# Nanobody design against molybdopterin synthase sulfur carrier subunit

The target was the molybdopterin synthase sulfur carrier subunit from Planctomycetales.

Target sequence: MKITVRIPSVLRSCCGGTTEFSLNATNVNTALERIEQDYPSLYTSICNETGSVRQHINLFVNSGLVCGEDFKRPFQSEDILYIFQAVSGG

Starting nanobody, numbered sequentially along the chain: DVQLVESGGGLVQAGGSLGLSCAASGTIKNVLQIGWYRQAPGKQREMVATSFVFLRQHYADSAKGRFTISRDNAKNTVYLQMNSLKPEDTAVYYCNYAREISDEIISAYWGQGTQVTVSS

Computed backbone of the complex, before any changes:
Amino acid sequence: MKITVRIPSVLRSCCGGTTEFSLNATNVNTALERIEQDYPSLYTSICNETGSVRQHINLFVNSGLVCGEDFKRPFQSEDILYIFQAVSGG
Amino acid sequence: DVQLVESGGGLVQAGGSLGLSCAASGTIKNVLQIGWYRQAPGKQREMVATSFVFLRQHYADSAKGRFTISRDNAKNTVYLQMNSLKPEDTAVYYCNYAREISDEIISAYWGQGTQVTVSS
């Protein structure tokens, strides 16, 4: 499934300054694997050494914060993966 | 800080309906999205229904056509109407707000959860 990845301004230098790019992936987990292959600097900014998303990063698919089982939920056509910085809300 | 309190859970027979509510204890500025998530026994938390404020709603395939997310801004309350309930809908349901603290920095808020049990 071809999806759009939206990059926050603080990480755009990791992708040549682009605000977004497309990639082919079946779910969030495979999207992260493709980012590791194609944009390693972006990957190390959003994931730790064990492949888990860092505490200061929120991933959204469309309007939904990605939690637990959502990492393996299949993408639909025209899905957008957003990368945001996170702050604890309380 | 804002606290979220879910209500409306309970025991219901398969085919039945429940309406869940989520009240926020104060005004949440710059709300980006609202959502309902659930955690079934032996599973991790998953999205059920979400909406960008004043924009398109998104539903898990298991919820499409049966569940509806809505919001009453005047009451500071988010709702999930659940119809045609199935035993596999049994879970703790959590409401979620996300707000933009500053440009591209997101703060997420979670309720304590409300149990929904659907008997066959």

All structures and effects described here were computed, and none was confirmed by experiment.

## 1. S51P/R56N

Ser51 and Arg56, in the nanobody's CDR2, both grazed target Ser63. Predicted binding was much weaker, and the starting design remained the current lead. The variant could not be placed reliably on the target. Proline restricts the backbone and may have distorted CDR2, but the two effects were not separated.

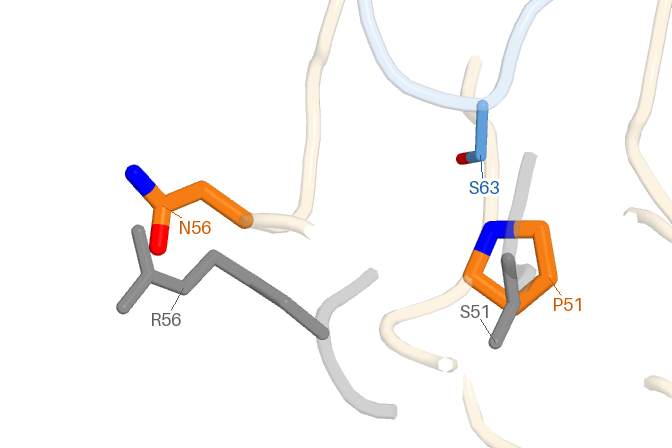
S51P/R56N near target Ser63, with old side chains in gray, new ones in orange and target residues in blue. Each close-up shows one of several predicted models, with close polar atoms joined by dashes; the description keeps to bonds found in a majority of the models.

## 2. E104H/S107Q

In CDR3, Glu104 formed a salt bridge with target Arg12, hydrogen-bonded to Ser9 and the Gln85 backbone, and packed against Pro8. Ser107 brushed target Val87 and Ser88. The pair came out behind in the prediction and was dropped. No dependable binding geometry emerged, plausibly because histidine could not replace the negative charge facing target Arg12.

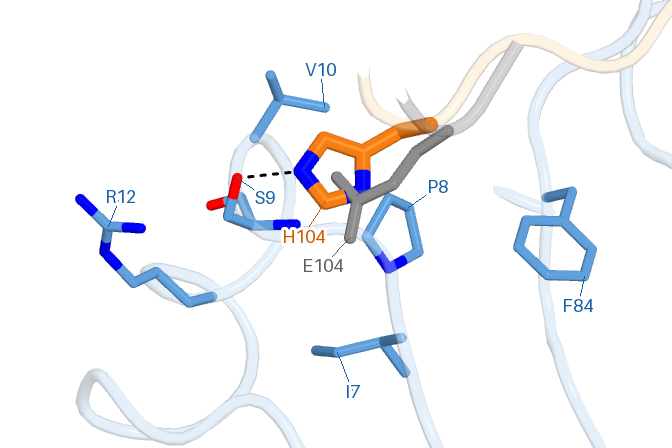
E104H beside target Pro8, Ser9 and Arg12.

## 3. I106L/S107Q

CDR3 Ile106 lay against target Phe60 and Phe84, with backbone hydrogen bonds to Gln85 and Val87, while Ser107 made only glancing contact. These mutations were predicted to stabilize the complex, and the variant became the current lead.

Leu106 kept the same partners, and Gln107 packed on target Val87. Binder Phe52 reached target Tyr82, although binder Ala98 and Ile105 lost some packing. Either new side chain may have improved the fit. The tolerance of Gln107 here pointed to E104H as the liability in trial 2.

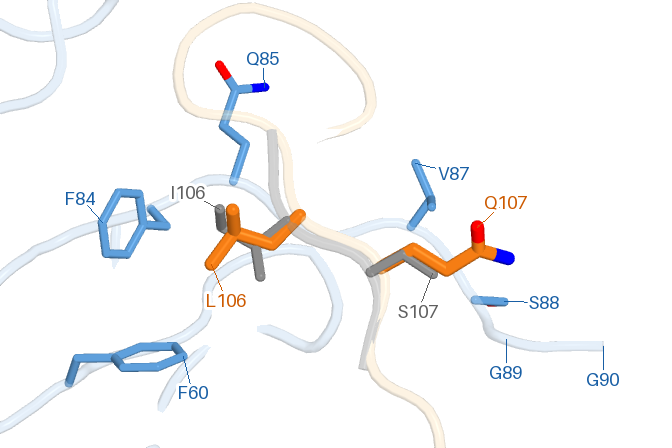
I106L/S107Q with target Phe60, Phe84, Gln85 and Val87.

## 4. S51T/Q107K

In the current lead, the backbone of Ser51 hydrogen-bonded to target Ser63, and Gln107 rested on target Val87. The predicted effect was strongly negative, so neither mutation was kept. With the complex too uncertain to interpret, branching at position 51 and a positive charge at 107 both remained possible causes.

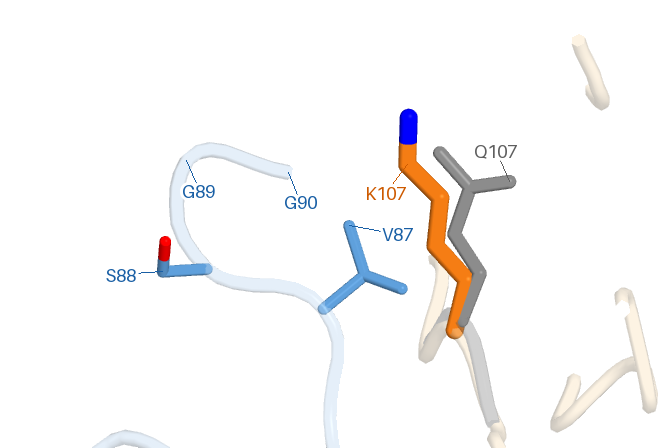
Q107K beside target Val87 and Ser88.

## 5. F52A/L55G/A98V/E100Y

CDR2 Phe52 packed against target Asn62, Ser63 and Tyr82, and CDR3 Ala98 skimmed target Phe60. Binder Leu55 and Glu100 had no persistent partners. The variant was far less likely to bind, by the model, and was discarded. It had no trustworthy placement, so contacts could not explain the loss. Changing two loops at once may have altered their shapes.

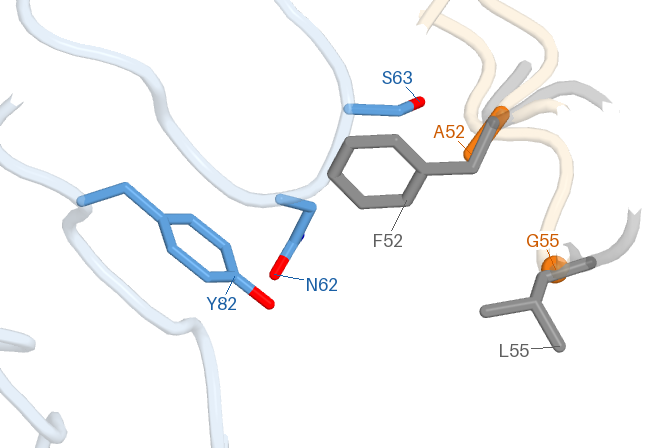
F52A/L55G near target Asn62, Ser63 and Tyr82, with the variant overlaid on the earlier design's pose.

## 6. A108V

Ala108, late in CDR3, made marginal contact with target Gly89. Predicted binding was stronger with valine, which was carried forward.

Val108 only brushed target Asn58 and Leu65. Elsewhere, binder Gln33 gained packing on target Gly64 and a hydrogen bond to the Leu65 backbone, while contacts around target Ser63 rearranged. The gain belonged to this mutation, but its light contacts suggested an indirect effect, perhaps a steadier CDR3.

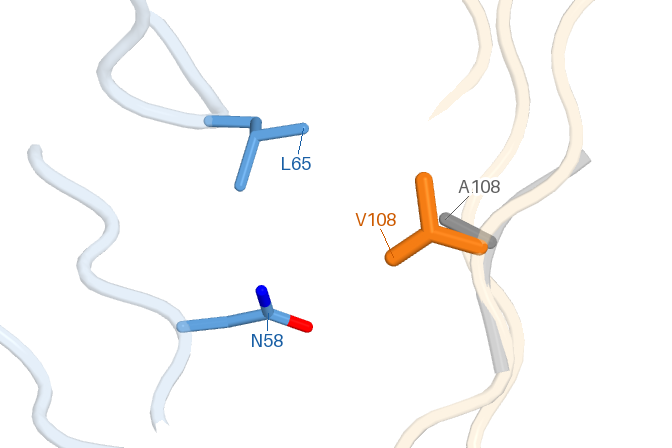
A108V near target Asn58 and Leu65.

## 7. L32F/Q33S

In CDR1, Leu32 packed on target Phe60 and Phe84. Gln33 touched target Phe60 and Gly64 and hydrogen-bonded to the Leu65 backbone. The double mutant came out ahead in the prediction and replaced the current lead.

Phe32 extended the packing to target Tyr82, and Ser33 hydrogen-bonded to the backbone of target Ser63. Framework Arg45 also gained a backbone hydrogen bond to target Gly68. A phenyl ring probably suited the target's aromatic patch, with the small serine leaving it room, though neither mutation was tested alone.

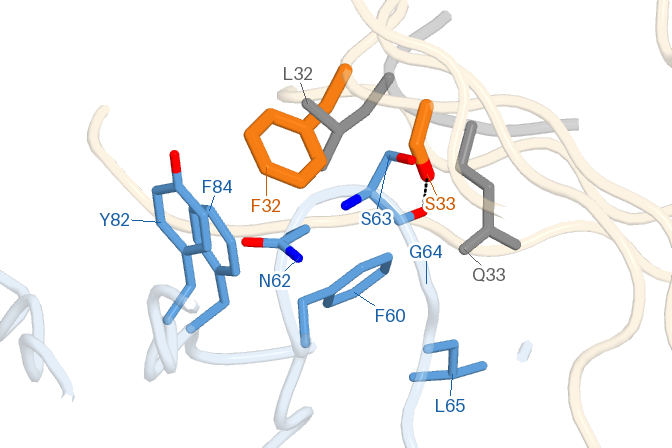
L32F/Q33S with target Phe60, Ser63, Tyr82 and Phe84.

## 8. F32Y/S33H/S51R/V108L

Binder Phe32 covered the aromatic patch, Ser33 and Ser51 hydrogen-bonded to target Ser63, and Val108 lightly touched target Asn58, Leu65 and Gly89. The combination was predicted to destabilize the complex severely and was rejected.

Tyr32 retained only target Phe84, while His33 moved against Phe60 and kept its bond to Ser63. Arg51 lost its hydrogen bond, and Leu108 packed on target Leu65. Larger side chains at 32 and 33 may have competed for the same space.

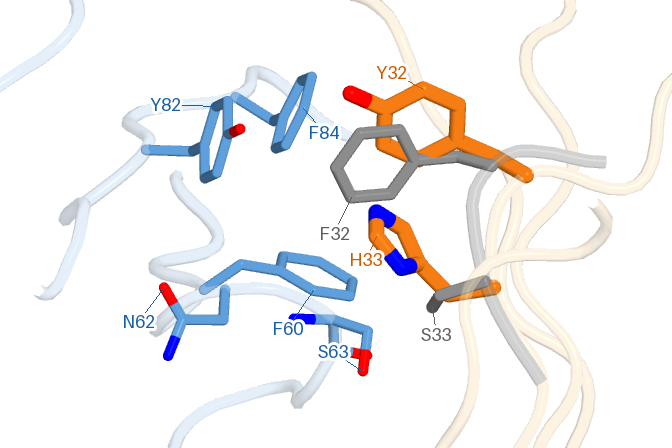
F32Y/S33H with target Phe60, Ser63, Tyr82 and Phe84.

## 9. H58N/L106V

CDR2 His58 packed on target Asn62 and hydrogen-bonded to Ser63, while CDR3 Leu106 contacted target Phe60 and Phe84. Predicted binding was weaker, leaving the current lead unchanged.

Binder Asn58 hydrogen-bonded to both target Asn62 and Ser63. Val106 kept its backbone bonds but exchanged target Phe60 for target Asn58, and binder Glu104 lost its salt bridge. Valine may have been too short to span the phenylalanines, although H58N could also have contributed.

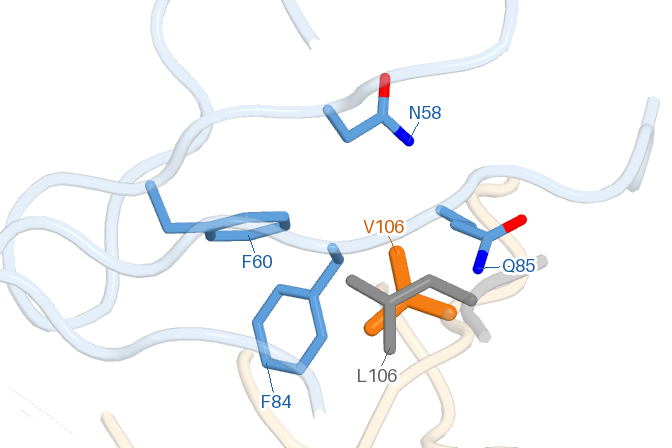
L106V with target Asn58, Phe60, Phe84 and Gln85.

## 10. N96S/D103E/E104D/I105T

Within CDR3, Asn96 grazed target Leu65 and Asp103 grazed target Ser9. Glu104 engaged target Pro8, Ser9, Arg12, Phe84 and Gln85, and Ile105 packed on Gln85. The predicted effect was positive, and all four mutations entered the current lead.

The longer Glu103 took over the salt bridge to target Arg12 and hydrogen-bonded to Ser9. The shorter Asp104 kept the bonds to target Ser9 and Gln85 and added one to the Val10 backbone. Thr105 touched target Gln85 and Val87, whereas Ser96 had no lasting contact. Dividing the work between two acids may have helped, since a carboxylate suits the backbone NH groups at the start of a helix, but no mutation was isolated.

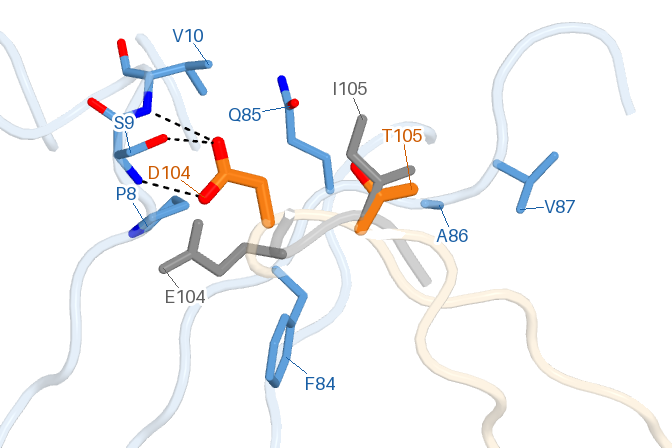
E104D/I105T with target Pro8, Ser9, Val10, Gln85 and Val87.

## 11. S33R/F52G

Binder Ser33 hydrogen-bonded to the backbone of target Ser63, and Phe52 lay against target Asn62, Ser63 and Tyr82. This variant fell far behind in the prediction and was not retained.

Arg33 spread over target Phe60, Ser63 and Phe84 and bonded to the Asn62 backbone, while binder Phe32 lost the whole aromatic patch. Gly52 only grazed target Ser63. Arginine appeared to have displaced Phe32, though glycine may also have loosened CDR2.

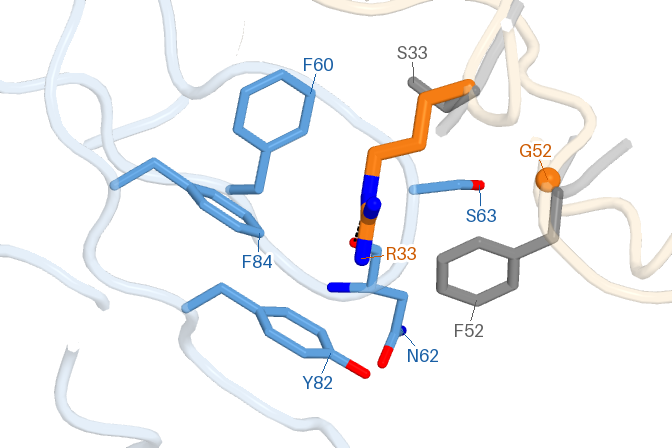
S33R/F52G with target Phe60, Asn62, Ser63, Tyr82 and Phe84.

## 12. F32N/S51N/F52Y/E103D

Binder Phe32 sat on the aromatic patch, Ser51 and Phe52 contacted the loop around target Ser63, and Glu103 bound target Ser9 and Arg12. The model rated the variant much less likely to bind, and the current lead stood.

Asn32 had no stable contact, Asn51 lost the hydrogen bond, and Tyr52 packed only on target Ser63. Asp103 reached neither Ser9 nor Arg12 of the target. Losing both nonpolar packing and the salt bridge probably accounted for much of the decline.

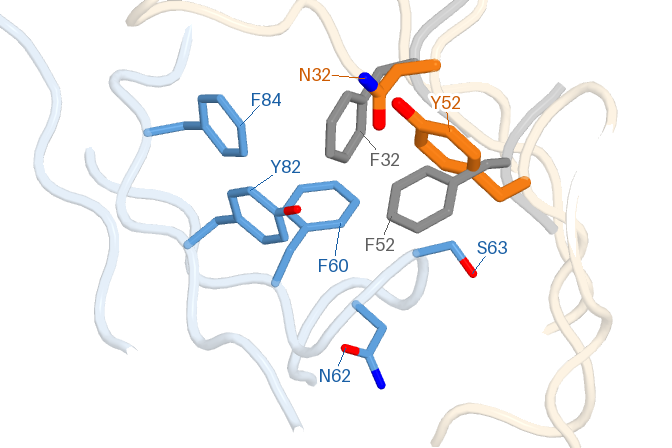
F32N/F52Y with target Phe60, Ser63, Tyr82 and Phe84.

## 13. Q57T

Gln57, in CDR2, had no consistent contact with the target. Predicted binding was essentially unchanged, and the mutation was not adopted. Thr57 likewise stayed clear of the target, consistent with a position outside the interface.

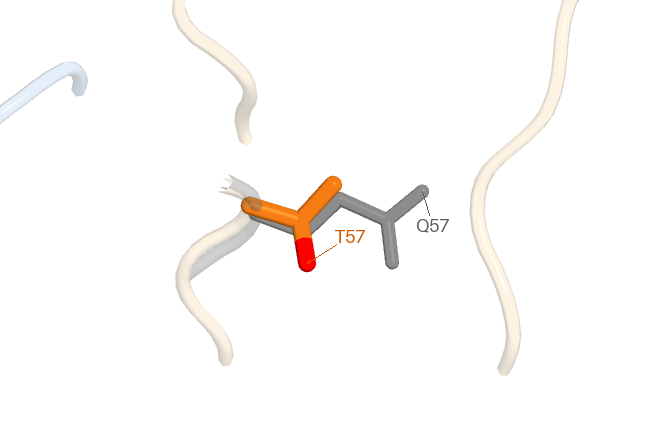
Q57T, with no target residue close enough to be drawn.

## 14. F52A

Binder Phe52 packed on target Asn62, Ser63 and Tyr82. With alanine the predicted effect was about neutral, and the current lead kept Phe52.

Ala52 only brushed target Ser63, binder Ser51 lost its backbone hydrogen bond, and binder Asp1 gained one to target Gly90. The ring thus appeared dispensable despite its contacts. This shifted suspicion toward the other mutations in trial 5 and, less directly, toward Arg33 in trial 11.

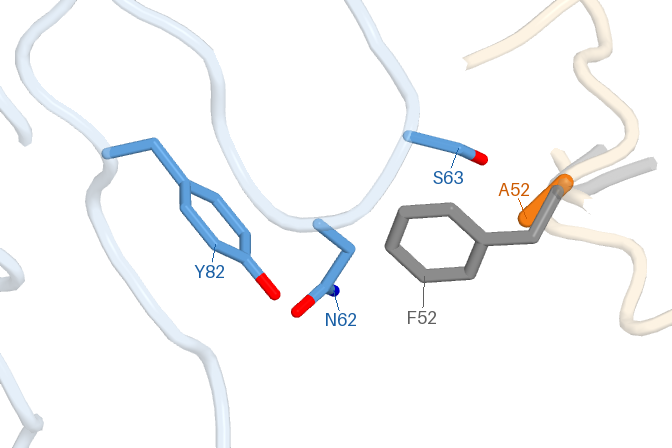
F52A beside target Asn62, Ser63 and Tyr82.

## 15. F32M/E103H/D104W/L106W

Binder Phe32 and Leu106 shared target Phe60 and Phe84, while Glu103 and Asp104 bound the helix carrying target Ser9 and Arg12. Predicted binding was far weaker, and the set was discarded.

Met32 lost steady contact, and His103 only skimmed target Ser9. Trp104 packed on target Ile7, Pro8 and Phe84 without bonding to the helix, while Trp106 kept the partners of leucine. The added bulk seemingly could not compensate for losing both acids and the packing at 32.

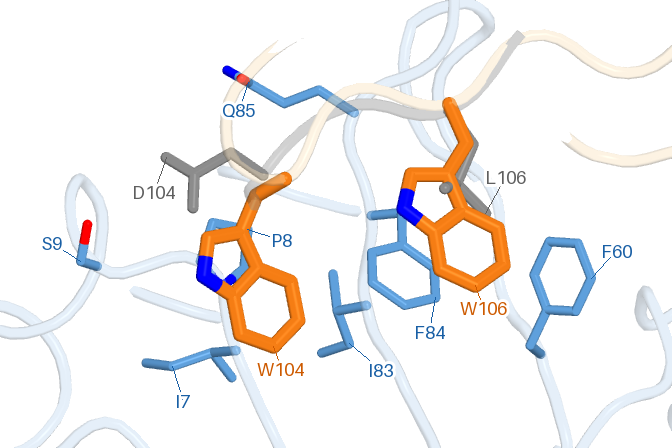
D104W/L106W with target Ile7, Pro8, Ser9, Phe60 and Phe84.

## 16. F32L/S33T/D104E/L106Y

Binder Phe32 and Leu106 packed on the aromatic patch, Ser33 bonded to target Ser63, and Asp104 bonded to target Ser9, Val10 and Gln85. These mutations were predicted to destabilize the complex and were not carried forward.

Leu32 no longer held the patch as it had in earlier designs, Thr33 lost the hydrogen bond, and Tyr106 lost target Phe60. Glu104 regained target Arg12 but gave up Val10. Poorer coverage of the patch was a plausible cause.

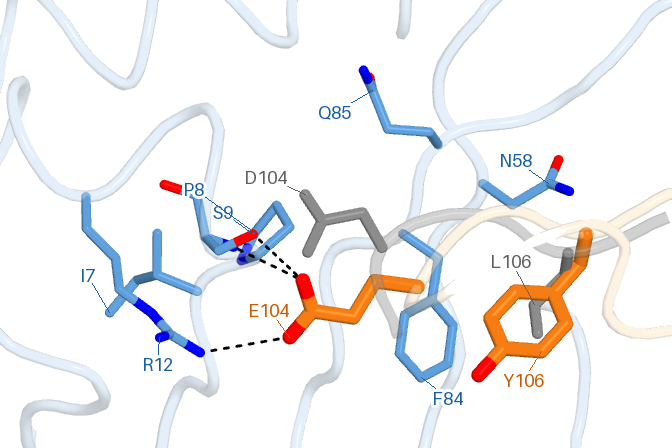
D104E/L106Y with target Pro8, Ser9, Arg12 and Phe84.

## 17. H58N/A98V

Binder His58 contacted target Asn62 and Ser63, and Ala98 packed on target Phe60. The pair came out behind in the prediction, so the current lead was retained.

Binder Asn58 hydrogen-bonded to both of the histidine's partners, and Val98 stayed on target Phe60. Val108 gained packing on target Leu65, but Phe32 lost target Tyr82. Valine at 98 may have crowded Phe32. H58N had also accompanied the decline in trial 9, so it could not be excluded.

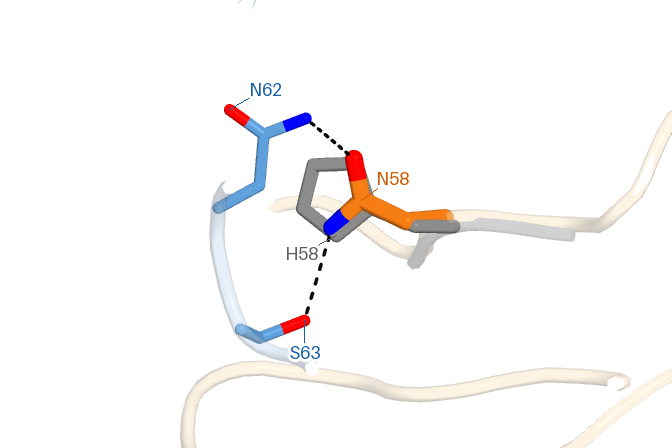
H58N beside target Asn62 and Ser63.

## Final design and target preferences

The best design came from trial 10 and carried L32F/Q33S/N96S/D103E/E104D/I105T/I106L/S107Q/A108V. Its predicted binding was much stronger than that of the starting nanobody, and its interface was modelled with confidence.

Final sequence: DVQLVESGGGLVQAGGSLGLSCAASGTIKNVFSIGWYRQAPGKQREMVATSFVFLRQHYADSAKGRFTISRDNAKNTVYLQMNSLKPEDTAVYYCSYAREISEDTLQVYWGQGTQVTVSS

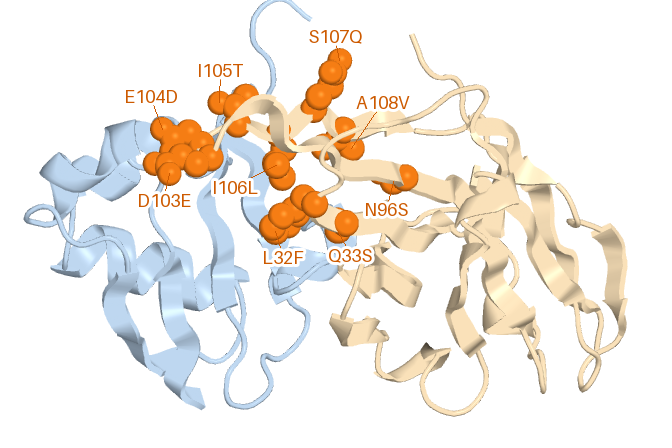
The final complex, with the target in pale blue, the binder in pale orange and side chains differing from the start as orange spheres.

The predictions favored nonpolar coverage of target Phe60, Tyr82 and Phe84 by binder Phe32, Ala98 and Leu106, with a small serine at 33 bonding to target Ser63. They also favored two acids at the target's helix: Glu103 reaching Arg12, and Asp104 bonding to Ser9 and Val10. The backbone at binder 104 and 106 paired with target Gln85 and Val87, supported by Thr105 and Gln107, and valine was preferred to alanine at 108.

Binder Thr50 and His58 held the loop around target Ser63. Framework Tyr37 and Trp110 covered target Leu65 and Cys67, and binder residues 43 to 47 lay along target Gly68 to Asp70, though these framework positions were never varied. Alanine at 52 and threonine at 57 made little difference.

The predictions disfavored variants that placed bulk at 33, replaced Phe32 or Ser51, removed the CDR3 acids, or lost contact between position 106 and target Phe60. Because those mutations were tested in groups, each individual preference remained an inference.